# A nanobody on the helical face of VapC

The nanobody covers a largely helical patch of the bacterial ribonuclease VapC, along with a neighbouring loop. Leucines and a phenylalanine make part of this surface nonpolar, while arginines and aspartates lend it charge.

Target sequence: MLIDAERTALDLDALIADDDEPAIAAITVAELGVGVEVATGRRKQARTAFLDDVVATLPIIDYDLDVARAHTRLLVAVRAAGRPRGAHDLLIAATALATGRIVVTSDRPGFDGLPGVTVRRPG

Starting nanobody: DVQLVESGGGLVQPGGSLRLSCAASGFTSSIKAMGWFRQAPGKEREFIGAIISLVGKAYYAISERGRFTISRDNSKNTLYLQMNSLRPEDTAVYYCAAALRISGYFDDGDVYNYWGQGTLVTVSS

In silico complex, binder last:
Amino acid sequence: MLIDAERTALDLDALIADDDEPAIAAITVAELGVGVEVATGRRKQARTAFLDDVVATLPIIDYDLDVARAHTRLLVAVRAAGRPRGAHDLLIAATALATGRIVVTSDRPGFDGLPGVTVRRPG
Amino acid sequence: DVQLVESGGGLVQPGGSLRLSCAASGFTSSIKAMGWFRQAPGKEREFIGAIISLVGKAYYAISERGRFTISRDNSKNTLYLQMNSLRPEDTAVYYCAAALRISGYFDDGDVYNYWGQGTLVTVSS
């Protein structure tokens, strides 16, 4: 909880991709899951149905050792540049970097300038 | 910009049916979500359901989903709301809404930046 000078809202505008095939980082599943757990009634049912469909239809890329190593490189670069970045954005970027994927986002300056991370607009 | 125009509202007897349409124009290829909301006199705006482009399915918050069905034309620019077995409590202004990015949950009206002007549905004897 004690985490954020940053946004805490769900953001489905940042996906990762291999040759225009979308995938999502495991952290994005967690973000969707928070929205399910804090909702009640029919809203929770709708959000649960959506999360289940996302998990059933898109590749989910786990946070494994390769992602952790890529994540370390990005954390060092962010520290050296002195520019704060959102923790979840770095997790998404690390997942893309480790798996040879790109970050697809409409307008997310949190991904610009990360070494080795390719950012493309959707579309 | 995206422009949304609702149509199909009107007066209908209890038990009747209506099909609402929402024609979208402008930057429609960038739409990530389209949804239906309604606002009855003196009440807060209520989320009915939305189609989310990532999955291409409709998701509903309203408990009467067996009576209401949301669909989208294969040409992708028109959203529909089929309403059956209408009741007087369904009387409301019905709004179509669209979002070019999803920066919150689809049942939250603040996610939607483009709104139609609404179409009135009156269910009365």

None of these binders has been made or assayed; all structures and binding effects are predictions. Numbering is sequential along each chain, not by an antibody scheme. Each step is compared with the parent, the best design so far.

## The contacts around the target's Phe50 and Asp53

Step 1. Once Lys57Tyr is made, the predicted interaction is severely undermined. In the parent, this CDR2 lysine lies against the target's Asp53 and forms a salt bridge with it. The variant cannot be placed reliably, but losing the positive charge is a plausible cause.

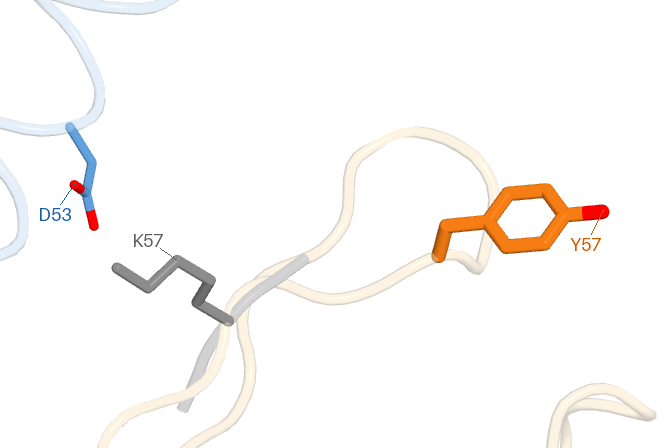
Lys57Tyr is overlaid on the parent's pose near Asp53, with the old side chain gray, the new one orange and target residues blue. The close-ups each come from a single predicted structure, whose polar contacts are dashed; only those that persist from model to model count as bonds in the text.

Step 2. Applied to this binder, Phe106Gln is predicted to be highly detrimental. Phe106, in CDR3, rests on the target's Ala46, Arg47 and Phe50. No dependable pose emerges with glutamine, whose polar amide probably cannot replace a flat, nonpolar ring.

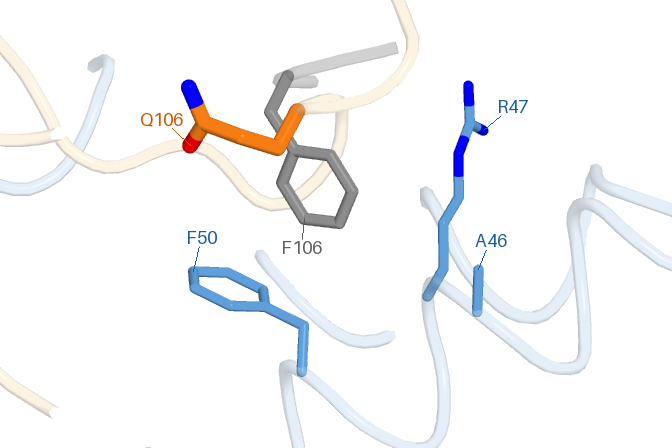
Phe106Gln is shown with the target's Ala46, Arg47 and Phe50.

Step 3. Modelling Leu54Ala suggests far poorer binding. The binder's Leu54 meets the target's Leu58, pairing two hydrophobic side chains. Alanine is presumably too short to reach, though the variant's placement is uncertain.

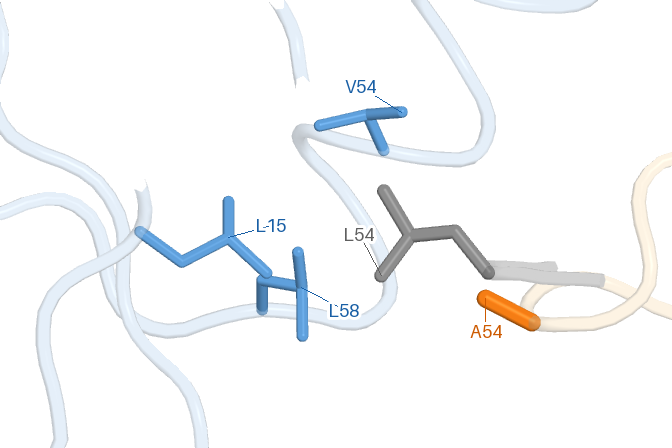
Leu54Ala is overlaid on the parent's pose beside the target's Leu15, Val54 and Leu58.

Step 4. Following Tyr59Arg, the complex shows greatly impaired predicted binding. Tyr59, in CDR2, covers the target's Ala49, Phe50 and Asp53 and hydrogen-bonds to that aspartate. Arginine might pair with the acid, yet yields no trustworthy pose, suggesting that the ring's fit matters. The starting design remains the parent.

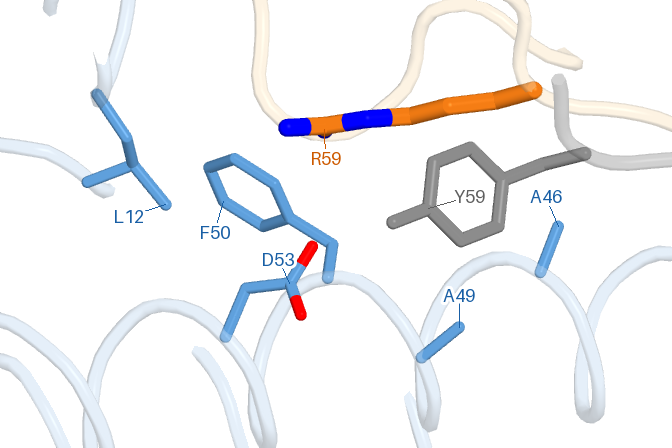
Tyr59Arg is shown with the target's Ala49, Phe50 and Asp53.

## CDR3 and the target's arginines

Step 5. The sequence containing Asp108Glu is predicted to bind more tightly. Asp108 only grazes the target's Arg43, whereas Glu108 forms a salt bridge with its Arg47. The extra methylene apparently brings the same charge within reach of a partner. Glu108 is carried forward.

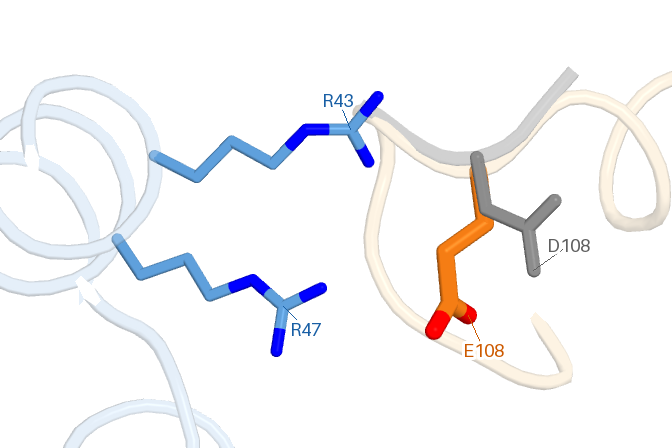
Asp108Glu is shown with the target's Arg43 and Arg47.

## CDR3 near the target's Leu10 and Leu32, and adjoining contacts

Step 6. The change is Gly104Arg, and the predicted hold on the target is tighter. Glycine merely brushes the target's Leu10. Arginine lies along the target's Glu31, Leu32, Val34 and Gly35, forms a salt bridge with Asp11, and adds hydrogen bonds involving backbone atoms. The binder's Tyr105 loses contact with the target's Gly35, but filling this space seems to outweigh that. Arg104 joins the parent.

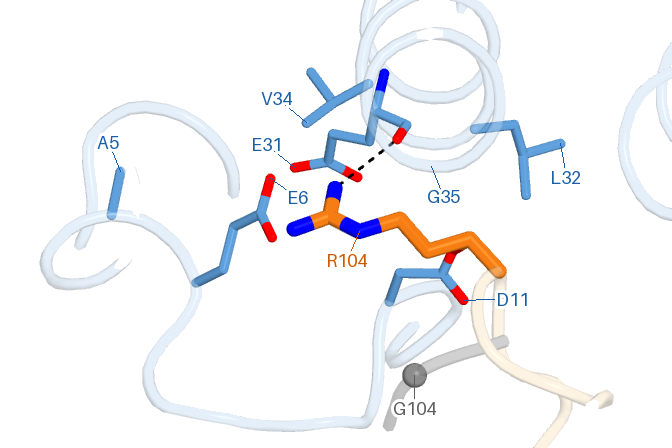
Gly104Arg is shown near the target's Asp11, Glu31, Leu32 and Gly35, with the old binder overlaid on the new pose.

Step 7. Once Tyr105Asp is made, the modelled interaction is much weaker. The parent's Tyr105 hydrogen-bonds to the target's Glu6 and leans on its Arg47. With CDR3 arranged this way, aspartate might sit uncomfortably near that glutamate, but there is no reliable pose to confirm it.

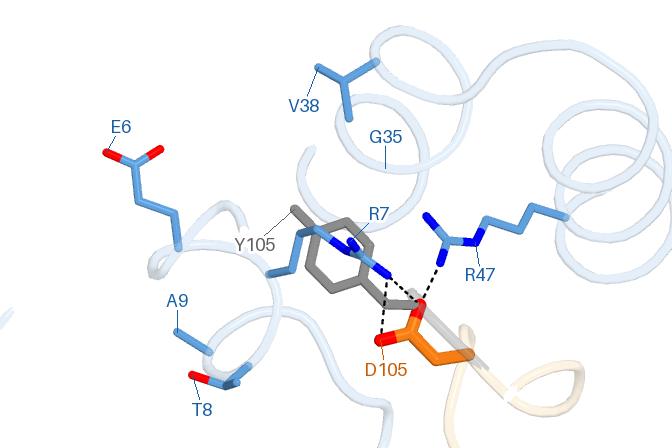
Tyr105Asp is shown with the target's Glu6, Arg7 and Arg47.

Step 8. Applied together, Ile52Pro + Phe106Lys are predicted to harm binding badly. Both original residues touch the target's Phe50, and the variant has no convincing placement. Proline may distort CDR2, and lysine brings charge toward the target's Arg47, but the blame cannot be divided.

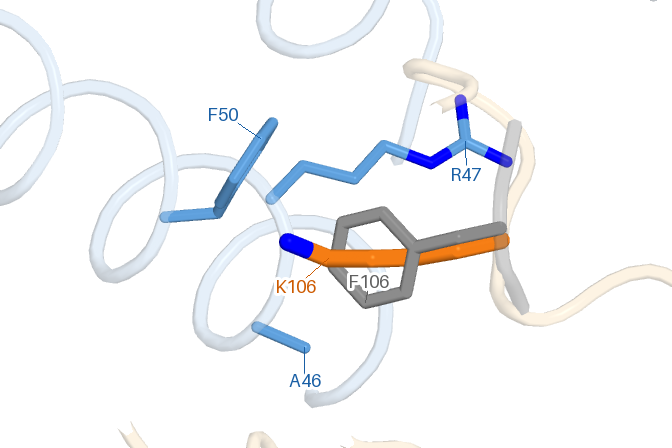
Phe106Lys is overlaid on the parent's pose beside the target's Ala46, Arg47 and Phe50.

Step 9. Modelling Arg104Lys suggests essentially unchanged binding. Lysine lies against the target's Leu10, Leu32 and Gly35 without the salt bridge to Asp11. This hints that the hydrocarbon stem shared by both side chains matters more than that charge pair. The parent keeps Arg104.

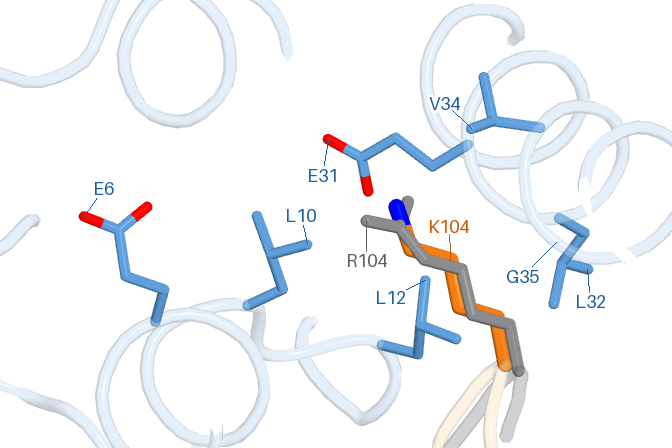
Arg104Lys is shown with the target's Leu10, Leu32 and Gly35.

Step 10. Following Ile102Val, predicted binding stays about the same. Either residue touches the target's Leu12 and Phe50 and pairs its backbone with that of Leu12, so one carbon seems dispensable. Elsewhere, the binder's Ser103 gains a hydrogen bond to the target's Asp11, while Ser63 leaves the target's Arg42. Ile102 stays.

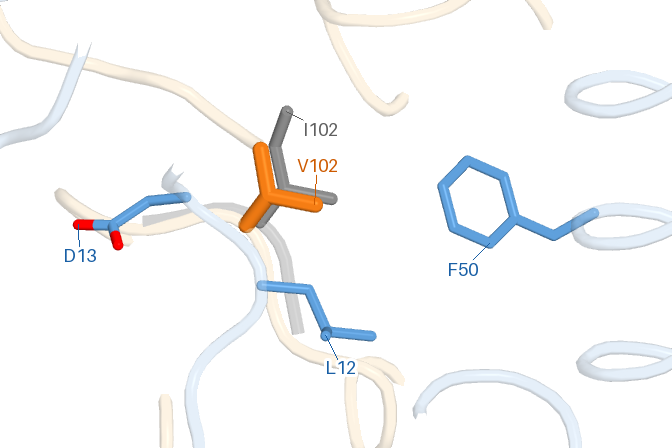
Ile102Val is shown with the target's Leu12, Asp13 and Phe50.

Step 11. The sequence containing Arg104Ile + Tyr105Gly is expected to bind more tightly. Ile104 gives up the salt bridge and nestles among the target's Leu10, Leu32, Gly35, Val36, Arg47 and Phe50, with a main-chain hydrogen bond to Leu10. Gly105 loses tyrosine's bond to the target's Glu6 and makes little contact, while the binder's Ser103 gains hydrogen bonds to the target's Asp11 and Leu10 backbone.

A branched hydrocarbon plausibly suits this mostly nonpolar pocket, and glycine may let the loop settle, but neither mutation can be credited alone. Both are carried forward.

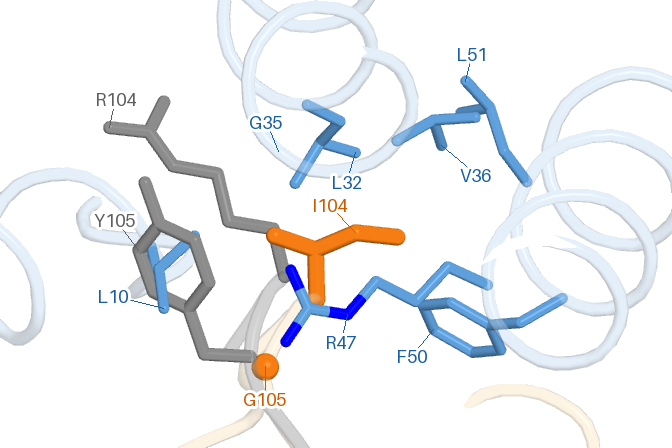
Arg104Ile + Tyr105Gly is shown with the target's Leu10, Leu32, Val36, Arg47 and Phe50.

Step 12. The change is Phe106Tyr, and the predicted hold is far looser. The ring keeps the target's Phe50 but loses Ala46 and Arg47. The binder's Val55 and Tyr59 also lose packing, although its Leu54 gains the target's Val54 and Thr57. The site may be too snug for an added hydroxyl, shifting the binder.

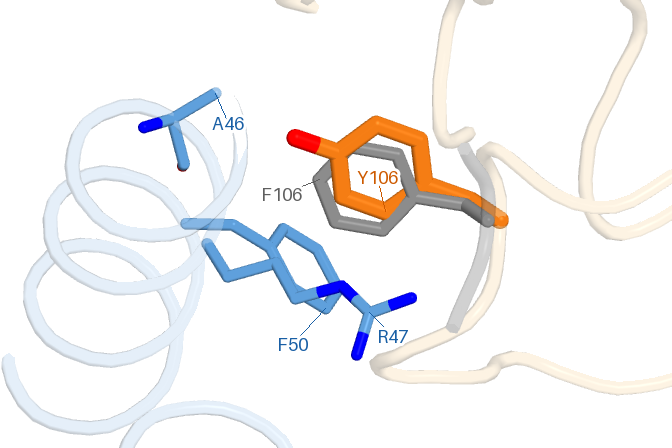
Phe106Tyr is shown with the target's Ala46, Arg47 and Phe50.

## The surface beside the target's Arg7

Step 13. Once Gly105Leu is made, the predicted interaction is roughly preserved. Leucine reaches the target's Arg7 and Leu10, and the binder's Glu108 gains a salt bridge with that arginine. The binder's Ser103 loses its bond to the target's Leu10 backbone, perhaps offsetting the gains. Gly105 stays.

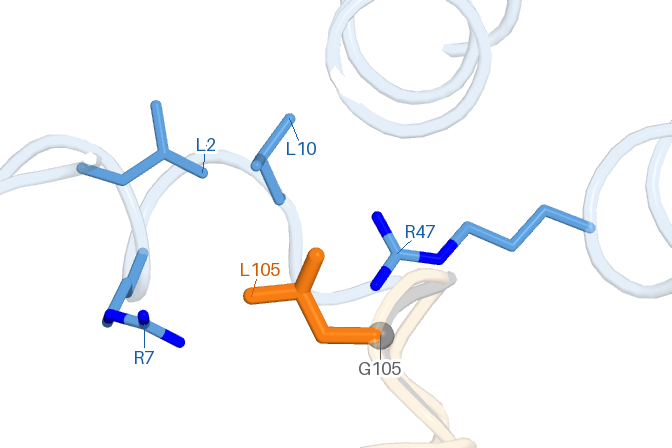
Gly105Leu is shown with the target's Arg7, Leu10 and Arg47.

Step 14. Applied to this parent, Gly105Asp is predicted to be about neutral. Aspartate forms a salt bridge with the target's Arg7 but approaches its like-charged Asp11, and the binder's Ser103 and Ile104 each lose a hydrogen bond. Aspartate here is costly in step 7, so its effect seems to depend on what it replaces and on its neighbour at 104. The parent is unchanged.

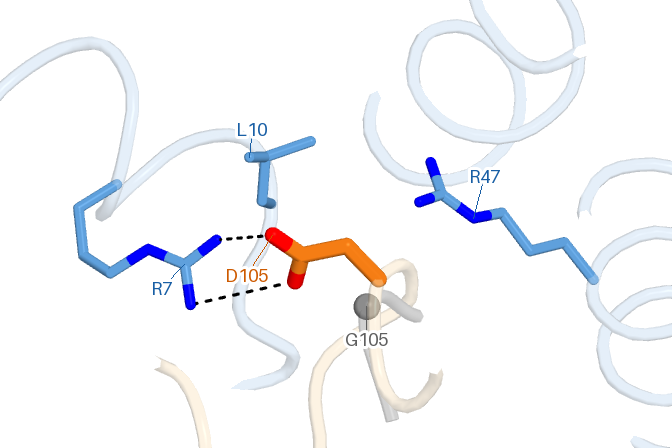
Gly105Asp is shown with the target's Arg7, Leu10 and Arg47.

## The nonpolar patch around the target's Leu12, Leu32 and Phe50

Step 15. Modelling Ile102Tyr + Ile104Glu suggests much poorer binding. The parent's isoleucines cover the target's Leu12 and the pocket beside Leu32, whereas the variant cannot be positioned with confidence. Tyrosine may be too bulky, and burying glutamate's charge is usually costly; either could be responsible.

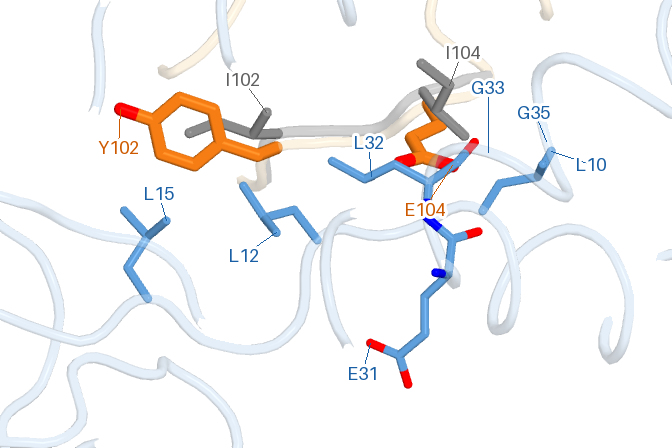
Ile102Tyr + Ile104Glu is overlaid on the parent's pose near the target's Leu10, Leu12, Glu31 and Leu32.

Step 16. Following Val55Phe + Ile104Gly, the complex shows impaired predicted binding. Phe55 keeps valine's contacts with the target's Phe50 and Asp53 and adds Val54 and Thr57. Gly104 retains the backbone bond to the target's Leu10 but empties the pocket. That loss is a likely cause, though the two mutations are not separated. Neither is kept.

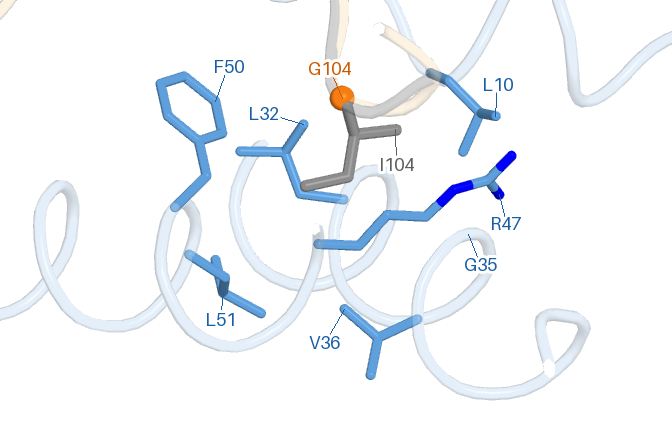
Ile104Gly is shown with the target's Leu10, Leu32, Val36 and Phe50.

## The whole interface

The best design comes from step 11 and carries Gly104Ile + Tyr105Gly + Asp108Glu relative to the start. It is predicted to bind far better than the start, with a confidently modelled interface.

Its sequence: DVQLVESGGGLVQPGGSLRLSCAASGFTSSIKAMGWFRQAPGKEREFIGAIISLVGKAYYAISERGRFTISRDNSKNTLYLQMNSLRPEDTAVYYCAAALRISIGFDEGDVYNYWGQGTLVTVSS

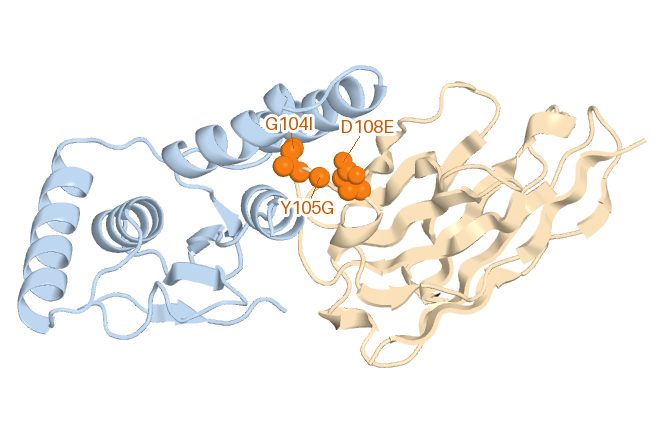
The whole complex is shown with the target pale blue, the binder pale orange and side chains that differ from the start as orange spheres.

The predictions favor a nonpolar core around the target's Phe50, supplied by the binder's Ile52, Val55, Tyr59, Phe106, isoleucine or valine at 102, and isoleucine in the pocket at 104. The binder's Leu54 extends this cover to the target's Leu58. Around the core they favor complementary charges: Lys57 for the target's Asp53, and Asp107 and Glu108 for the target's Arg43 and Arg47. Beside Ile104, binder position 105 accepts glycine, leucine or aspartate.

In the binder, the predictions argue against adding polarity at 106, even a hydroxyl, trimming Leu54 to alanine, or giving up the charge of Lys57 or the ring of Tyr59. Less certainly, because the evidence involves paired mutations, they also disfavor leaving the pocket at 104 empty or placing an acid in it.